User: An arginine on a helix of this Rhizobiaceae toxin stands beside a patch of hydrophobic side chains. How does my nanobody meet that site?

Target: MAEIRLSPAARQDFLEIGDYTRDRWSEDQAERYLRQILAMIGEIGVHPFSGSEVPSLRPGYRRRRCGSHLIFYVILEDSMVEVVRIIHERADYLGKLDD

Starting nanobody: EVQLLESGGGLVQPGGSLRLSCAASGFSFFEYDMSWVRQAPGKGPEWVSGIGFAGTETYYADSVQGRFTISRDNSKNTLYLQMNSLRAEDTAVYYCARHPRYSNSYYISRGNYDSRGQGTLVTVSS

Structure prediction before any mutation:
């Protein structure tokens, strides 16, 4: 099992997803959805190579879908996984990955 | 309203073990980094351990490294501290503390809490 960390941007993405879901639907739906995202991040730690490679975007990046969002991550040295961003599947995430 | 309720303290002999729990309510627990802080009689607060909101990043003070294990169960809104190989100097009131919702850092700040509970007393004595 790889160690996992979230970048500062990914931590902000996670909280903003919660805020958006809460405002659009409900607190209960936001909680369920955020828990799904945390569970998928955990699964990435168990199976770091399970995500699709996206070399056309950035070398070394992988992504895995969770609901309507894509979890972008890299596998670092010593089997550490860094979640880089968590971006809506319909967003223009090319610009967001540059940040 | 934020509530943090610690439990599991008690009297234990040196070398013994205790498991502390902190039941959280009134906020979205899994959005907040959490810490355990202790205060021995006549001393100031001492940060013991911290954990990221996802439960994947853990941190320990040098004095407890290798003996204590922090964990959380986001499905039960509960923070835990497993304390093994207890020593007399571990005697203190242990507090569950919440960090601010957002951090612009990979690391948990050791003194940046916006809420804490009333604490649970741990006494390590022969």
């Amino acid at each position: 099992m790889a160690e996992i960390r979230l970048s500062p941007a990914a931590r902000q993405d996670f909280l903003e997803i919660g805020d958006y879901t809460r405002d659009r639907w409900s607190e209960d739906q936001a909680e369920r959805y955020l828990r799904q995202i945390l569970a998928m991040i955990g699964e990435i730690g168990v199976h770091p190579f399970s995500g699709s490679e996206v070399p056309s975007l950035r070398p070394g990046y992988r992504r895995r879908r969770c609901g309507s969002h894509l979890i972008f991550y890299v596998i670092l040295e010593d089997s550490m996984v860094e979640v880089v961003r968590i971006i809506h599947e319909r967003a223009d995430y090319l610009g967001k990955l540059d940040d | 309203e934020v509530q943090l309720l610690e439990s599991g303290g008690g009297l234990v002999q040196p070398g013994g073990s205790l498991r502390l729990s902190c039941a959280a309510s009134g906020f979205s627990f899994f959005e907040y980094d959490m810490s355990w802080v202790r205060q021995a009689p006549g001393k100031g607060p001492e940060w013991v351990s911290g954990i990221g909101f996802a439960g994947t990043e853990t941190y320990y003070a040098d004095s407890v490294q290798g003996r204590f294990t922090i964990s959380r169960d986001n499905s039960k809104n509960t923070l835990y501290l497993q304390m093994n190989s207890l020593r007399a100097e571990d005697t203190a009131v242990y507090y569950c503390a919440r960090h601010p919702r957002y951090s612009n850092s990979y690391y948990i700040s050791r003194g940046n809490y916006d809420s804490r509970g009333q604490g649970t007393l741990v006494t390590v004595s022969s």

Reply: The structures and changes in binding described here are all computed, not measured. Numbering runs sequentially along each chain, without an antibody scheme.

That arginine is target R11, which forms salt bridges with binder D33 and E57. Binder F30 in CDR1 and F53 in CDR2 cover the patch around target F14 and L38. Binder E31 pairs with target R22, and R101 in CDR3 with target D19.

User: What happens with F to I at position 53 and A to L at position 54?

Reply: The pair ranks better and becomes the running best. In CDR2, I53 keeps the phenylalanine's contacts with target L6 and F14 but gives up R11 and L38. Where A54 only grazes target L38, L54 lies against the strand residues I4, R5 and L6 and against I41. Binder R101 also gains a backbone hydrogen bond to target R11. Leucine plausibly covers more hydrophobic surface, though the trial does not separate the two mutations.

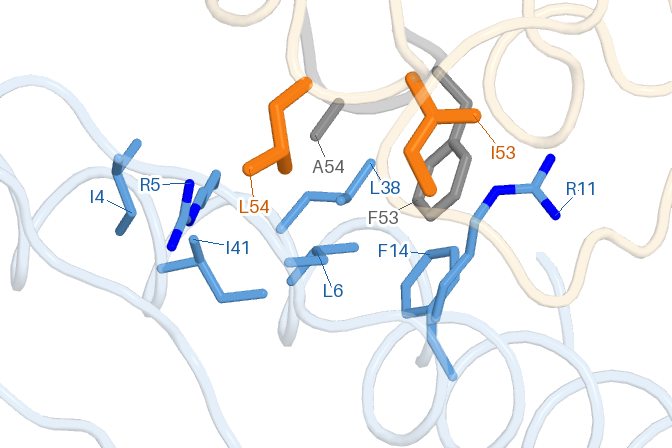
F to I at position 53 and A to L at position 54, with old side chains gray, new ones orange and target residues, including I4, L6, F14 and I41, blue. These views use one predicted model apiece and draw its polar contacts as dashes; the description keeps to bonds found in a majority of the models.

User: With those carried forward, what about N to S at position 104?

Reply: It is predicted to be harmless, and the running best stays. N104 in CDR3 only brushes target P8, and serine makes no lasting contact, so little seems to be at stake.

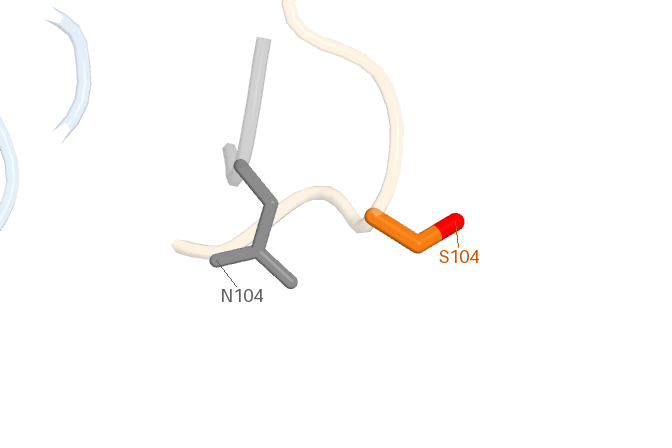
N to S at position 104, with the old binder overlaid on the new pose.

User: And R to S at position 101 with S to R at position 103?

Reply: That is a large predicted loss. Binder R101 forms a salt bridge with target D19, rests against L15 and makes backbone-mediated hydrogen bonds with R11 and L15, while S103 just grazes R11. The variant cannot be placed reliably. Losing that network may be the cause, as may putting a positive charge beside target R11.

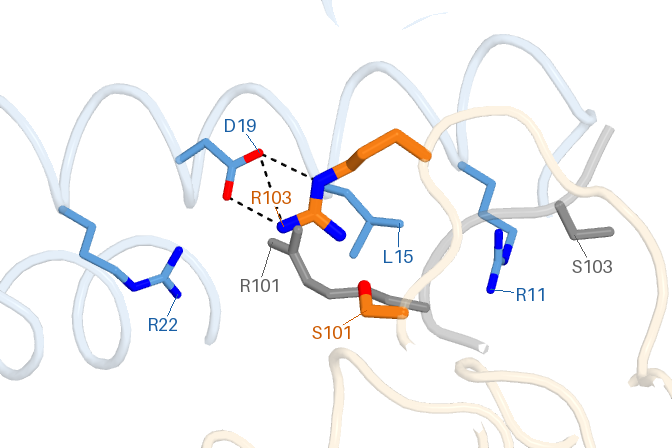
R to S at position 101 and S to R at position 103, with target R11, L15, D19 and R22.

User: How about S to N at position 105 with Y to N at position 106?

Reply: The variant ranks about the same and is not kept. Binder S105 skims target P8, and Y106 lies along R5, S7 and P8 and hydrogen-bonds to E82; neither asparagine holds a contact. Binder Y102 gains contacts with target L15 and D19 as R101 lets go of L15. Despite its reach, Y106 appears dispensable.

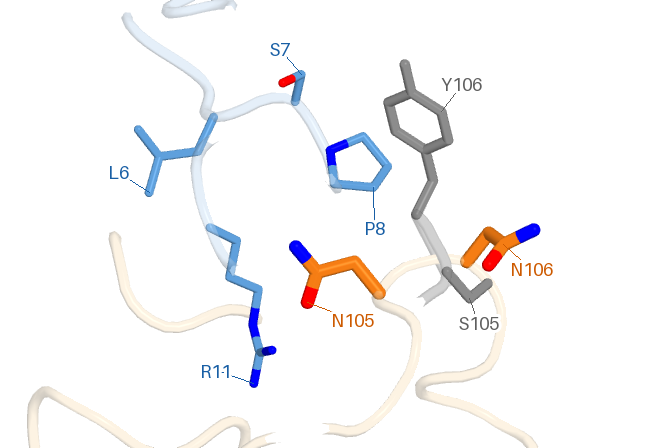
S to N at position 105 and Y to N at position 106, overlaid on the new pose, with target L6, S7, P8 and R11.

User: What about E to H at position 57 with Y to D at position 106?

Reply: Together they are predicted to be harmful. Binder E57 and Y106 both lean on target R5, and the variant has no dependable pose. Since the previous trial tolerates losing Y106, suspicion falls on removing an acid beside that arginine, though the new aspartate could also matter.

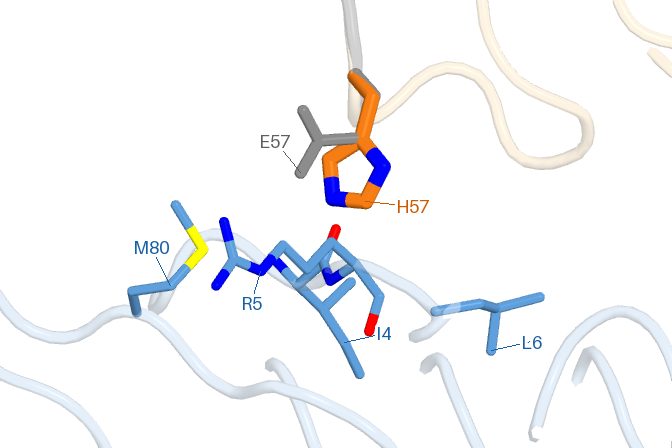
E to H at position 57, overlaid on the earlier pose, with target I4, R5, L6 and M80.

User: What does E to S at position 31 do?

Reply: It ranks worse. Binder E31 lies across target L15 and L34 and ends in a salt bridge with R22. The short, neutral serine offers only a backbone hydrogen bond to target R11, and the hydrogen bonds from binder S28 to target E27 and binder Y102 to target D19 disappear. Glutamate's length and charge probably both count.

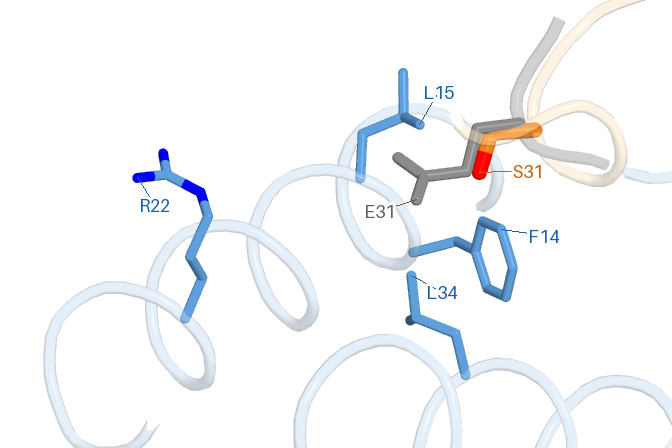
E to S at position 31, with target F14, L15, R22 and L34.

User: And I to D at position 53 with N to S at position 104?

Reply: This is expected to be a far weaker binder. Binder I53 sits against target L6 and F14, and the variant's contacts are too uncertain to read. The mutation at 104 is predicted to be harmless alone, which points to aspartate, presumably because burying a charge among hydrophobic side chains is costly.

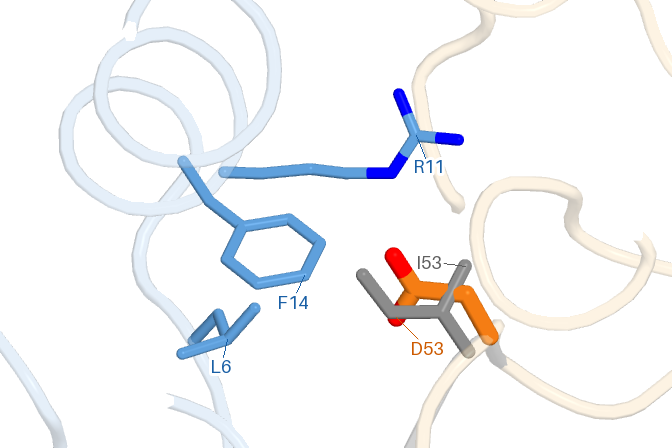
I to D at position 53, overlaid on the earlier pose, with target L6, R11 and F14.

User: How does E to R at position 57 fare?

Reply: It ranks far worse. The binder's glutamate rests against target R5, and no reliable pose emerges with arginine. Reversing the charge likely brings repulsion from target R5 and nearby R11.

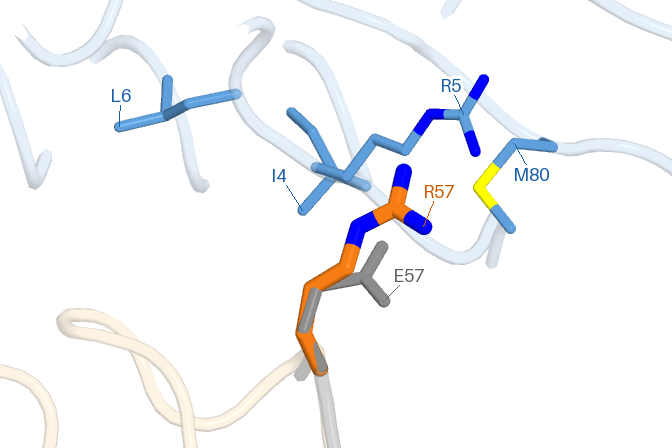
E to R at position 57, overlaid on the earlier pose, with target I4, R5, L6 and M80.

User: What about E to P at position 31?

Reply: The predicted loss is large. Proline cannot replace the salt bridge to target R22, and the variant has no trustworthy placement. Its ring also restricts the backbone, which may distort CDR1 and explain why it fares worse than serine.

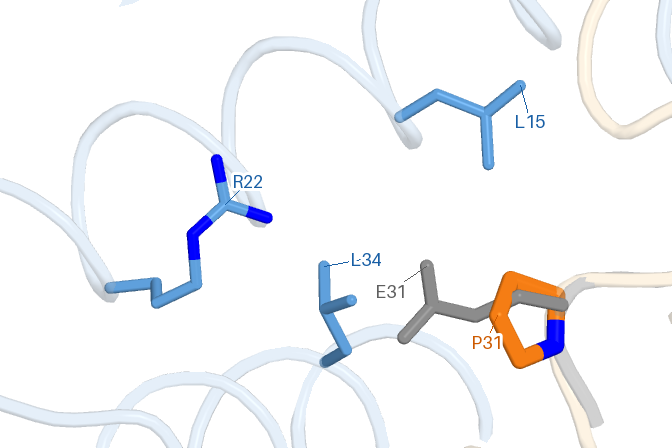
E to P at position 31, with target L15, R22 and L34.

User: And I to Q at position 53 with Y to W at position 106?

Reply: The combination is predicted to be very harmful, with no clear pose to inspect. Glutamine puts a polar amide where isoleucine meets target L6 and F14, echoing the aspartate trial. A bulkier ring at 106, beside target R5, S7 and P8, could contribute too.

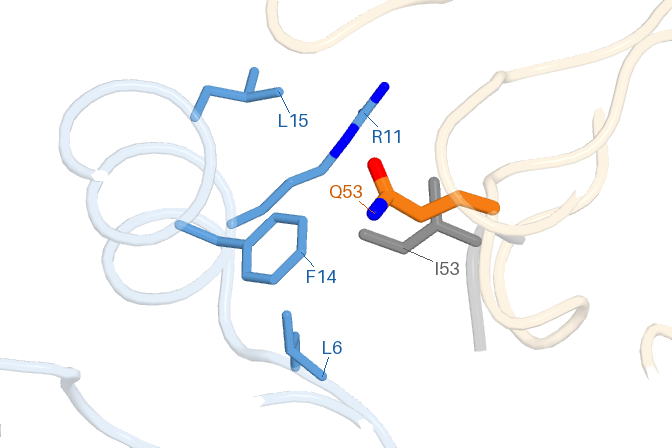
I to Q at position 53, with target L6, R11, F14 and L15.

User: What comes of E to K at position 57?

Reply: A far weaker binder is expected. As with arginine, a positive side chain replaces the acid beside target R5, and the complex cannot be modelled with confidence. Two different bases giving the same result strengthens the case for charge repulsion.

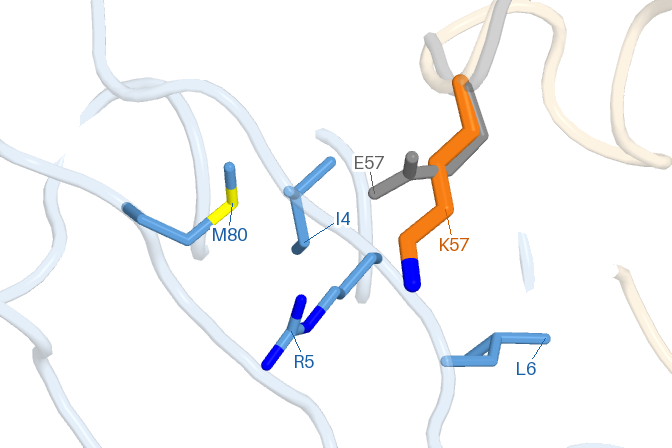
E to K at position 57, overlaid on the earlier pose, with target I4, R5, L6 and M80.

User: How about I to L at position 53 with N to D at position 112?

Reply: These are predicted to be harmless, leaving the running best unchanged. Binder L53 keeps target F14 and trades L6 for R11, while position 112 in CDR3 has no stable contact either way. Position 53 seems to accept another aliphatic shape.

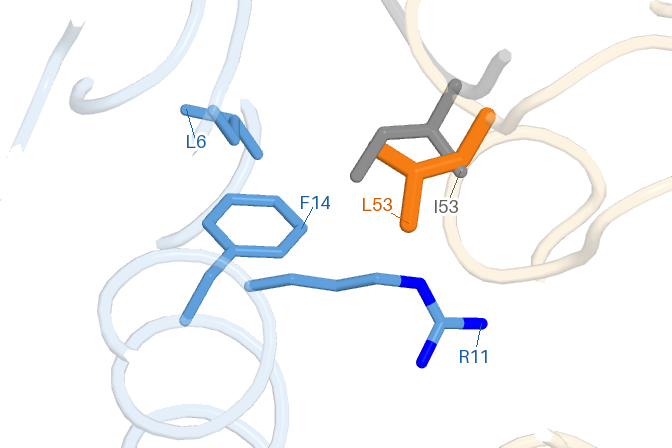
I to L at position 53, with target L6, R11 and F14.

User: And S to A at position 103?

Reply: It ranks level with the running best and is not carried forward. Serine only brushes target R11, whereas alanine hydrogen-bonds to it through the backbone. That bond needs no hydroxyl, so the serine side chain apparently adds little.

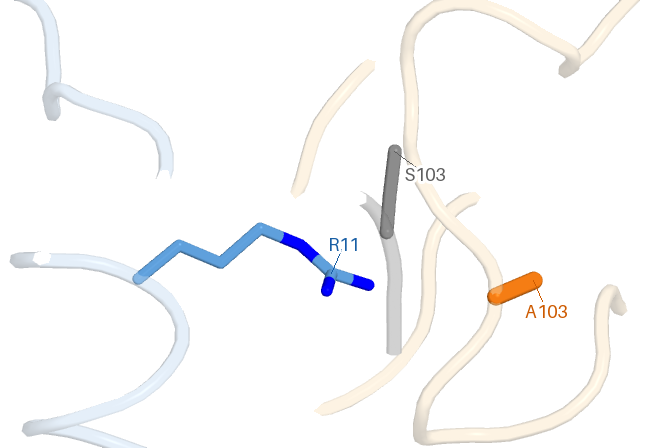
S to A at position 103, with target R11.

User: What about T to I at position 56 with S to V at position 105?

Reply: The pair is a predicted loss. Binder T56 hydrogen-bonds to the backbone of target I4; isoleucine touches E3 and I4 but has no hydroxyl for that bond. Binder L54 and E57 lose contacts with the same strand, and V105 holds no contact where serine skims target P8. New contacts from binder Y102 to target E16 and D19 do not compensate. A looser hold on the strand is the likely cause, although neither mutation is isolated.

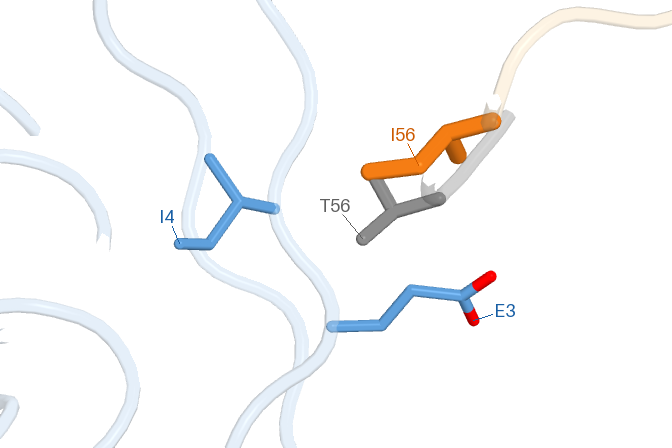
T to I at position 56, with target E3 and I4.

User: And R to Y at position 101 with S to Q at position 103?

Reply: They rank far worse, and the new contacts cannot be established. Tyrosine cannot reproduce the salt bridge to target D19, and glutamine adds bulk near target R11. Both trials that remove binder R101 fare badly, suggesting it matters, but both also enlarge position 103.

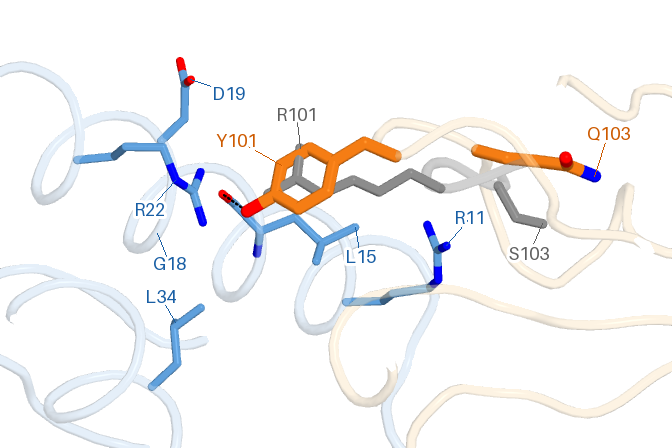
R to Y at position 101 and S to Q at position 103, with target residues including R11, L15, D19 and R22.

User: What does F to W at position 30 do?

Reply: It is predicted to be harmful. Both rings meet target F14, E31, L34, R35 and L38, so the contacts do not explain the result. The larger ring may simply fit less comfortably.

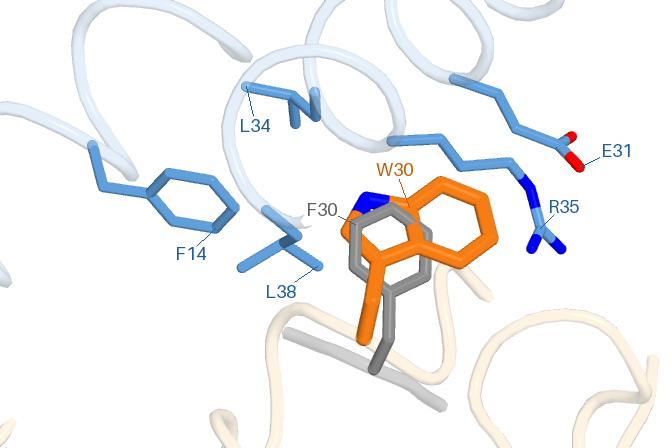
F to W at position 30, with target F14, E31, L34, R35 and L38.

User: How about T to F at position 56?

Reply: This variant is expected to be a weaker binder. Phenylalanine lies against target M1 and I4 but gives up the hydrogen bond to the I4 backbone. Binder L54 also loses target R5, and binder Y102 its bond to target D19. As with isoleucine, hydrophobic contact seems a poor substitute for the hydroxyl.

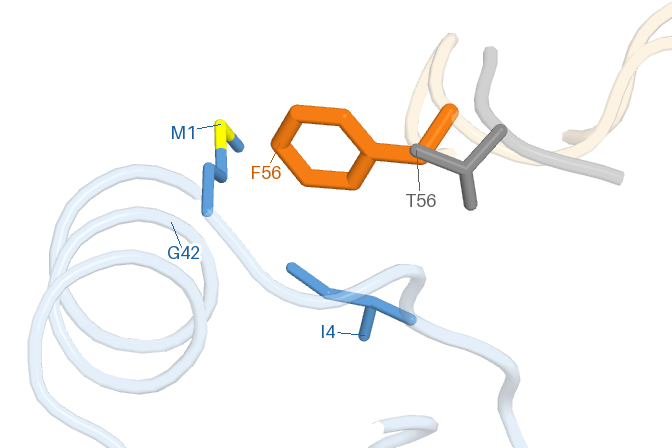
T to F at position 56, with target M1, I4 and G42.

User: And S to I at position 28?

Reply: That is a large predicted gain and the new running best. S28 in CDR1 hydrogen-bonds to target E27, whereas isoleucine settles along the helix against target E27, A30 and E31. Binder R101 loses its bond to the backbone of target L15. Covering alanine and the glutamates' carbon stems is probably worth more than a hydrogen bond that water could also supply.

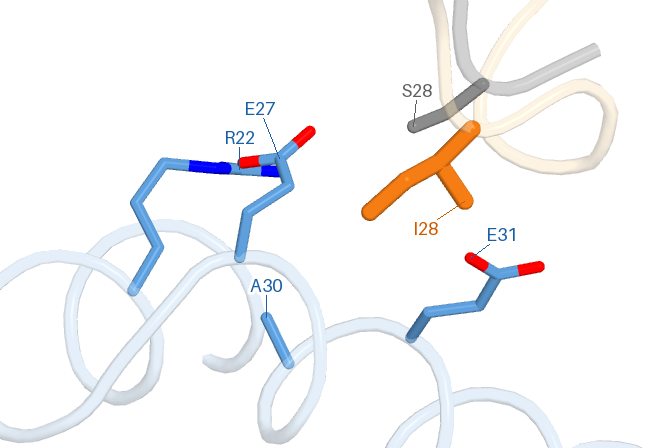
S to I at position 28, with target R22, E27, A30 and E31.

User: Which design is best overall, and what does this target want?

Reply: The best carries S to I at position 28, F to I at position 53 and A to L at position 54. It ranks far better than the start, and its interface is predicted with moderate confidence.

Final nanobody: EVQLLESGGGLVQPGGSLRLSCAASGFIFFEYDMSWVRQAPGKGPEWVSGIGILGTETYYADSVQGRFTISRDNSKNTLYLQMNSLRAEDTAVYYCARHPRYSNSYYISRGNYDSRGQGTLVTVSS

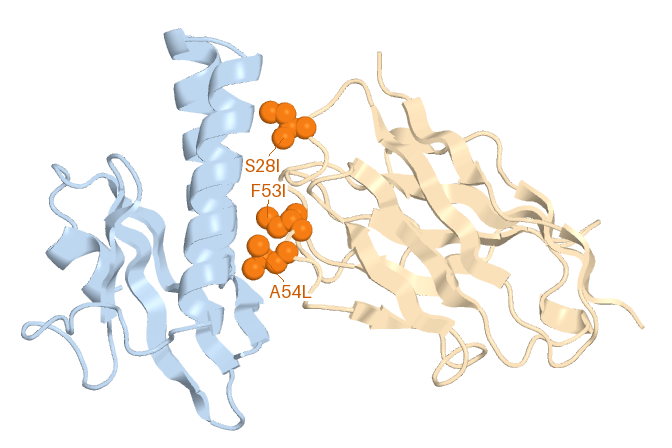
The whole final complex, with the target pale blue, the binder pale orange and side chains that differ from the start as orange spheres.

The predictions favor a hydrophobic binder surface: isoleucine at 28 and phenylalanine at 30 against the target's helices, and isoleucine or leucine at 53 with leucine at 54 toward its strand. Around these they favor specific polar partners, with binder E31 facing target R22, T56 bonding to the target I4 backbone and, probably, R101 facing target D19. Binder D33 keeps its salt bridge to target R11, though no trial tests it. Positions 103 to 106 and 112 tolerate some substitutions without a predicted gain.

The predictions disfavor a positive charge at binder position 57, even though E57 shows no steady contact in the final model. They also argue against polar or charged side chains at 53, large hydrophobic ones at 56, tryptophan at 30, and serine or proline at 31.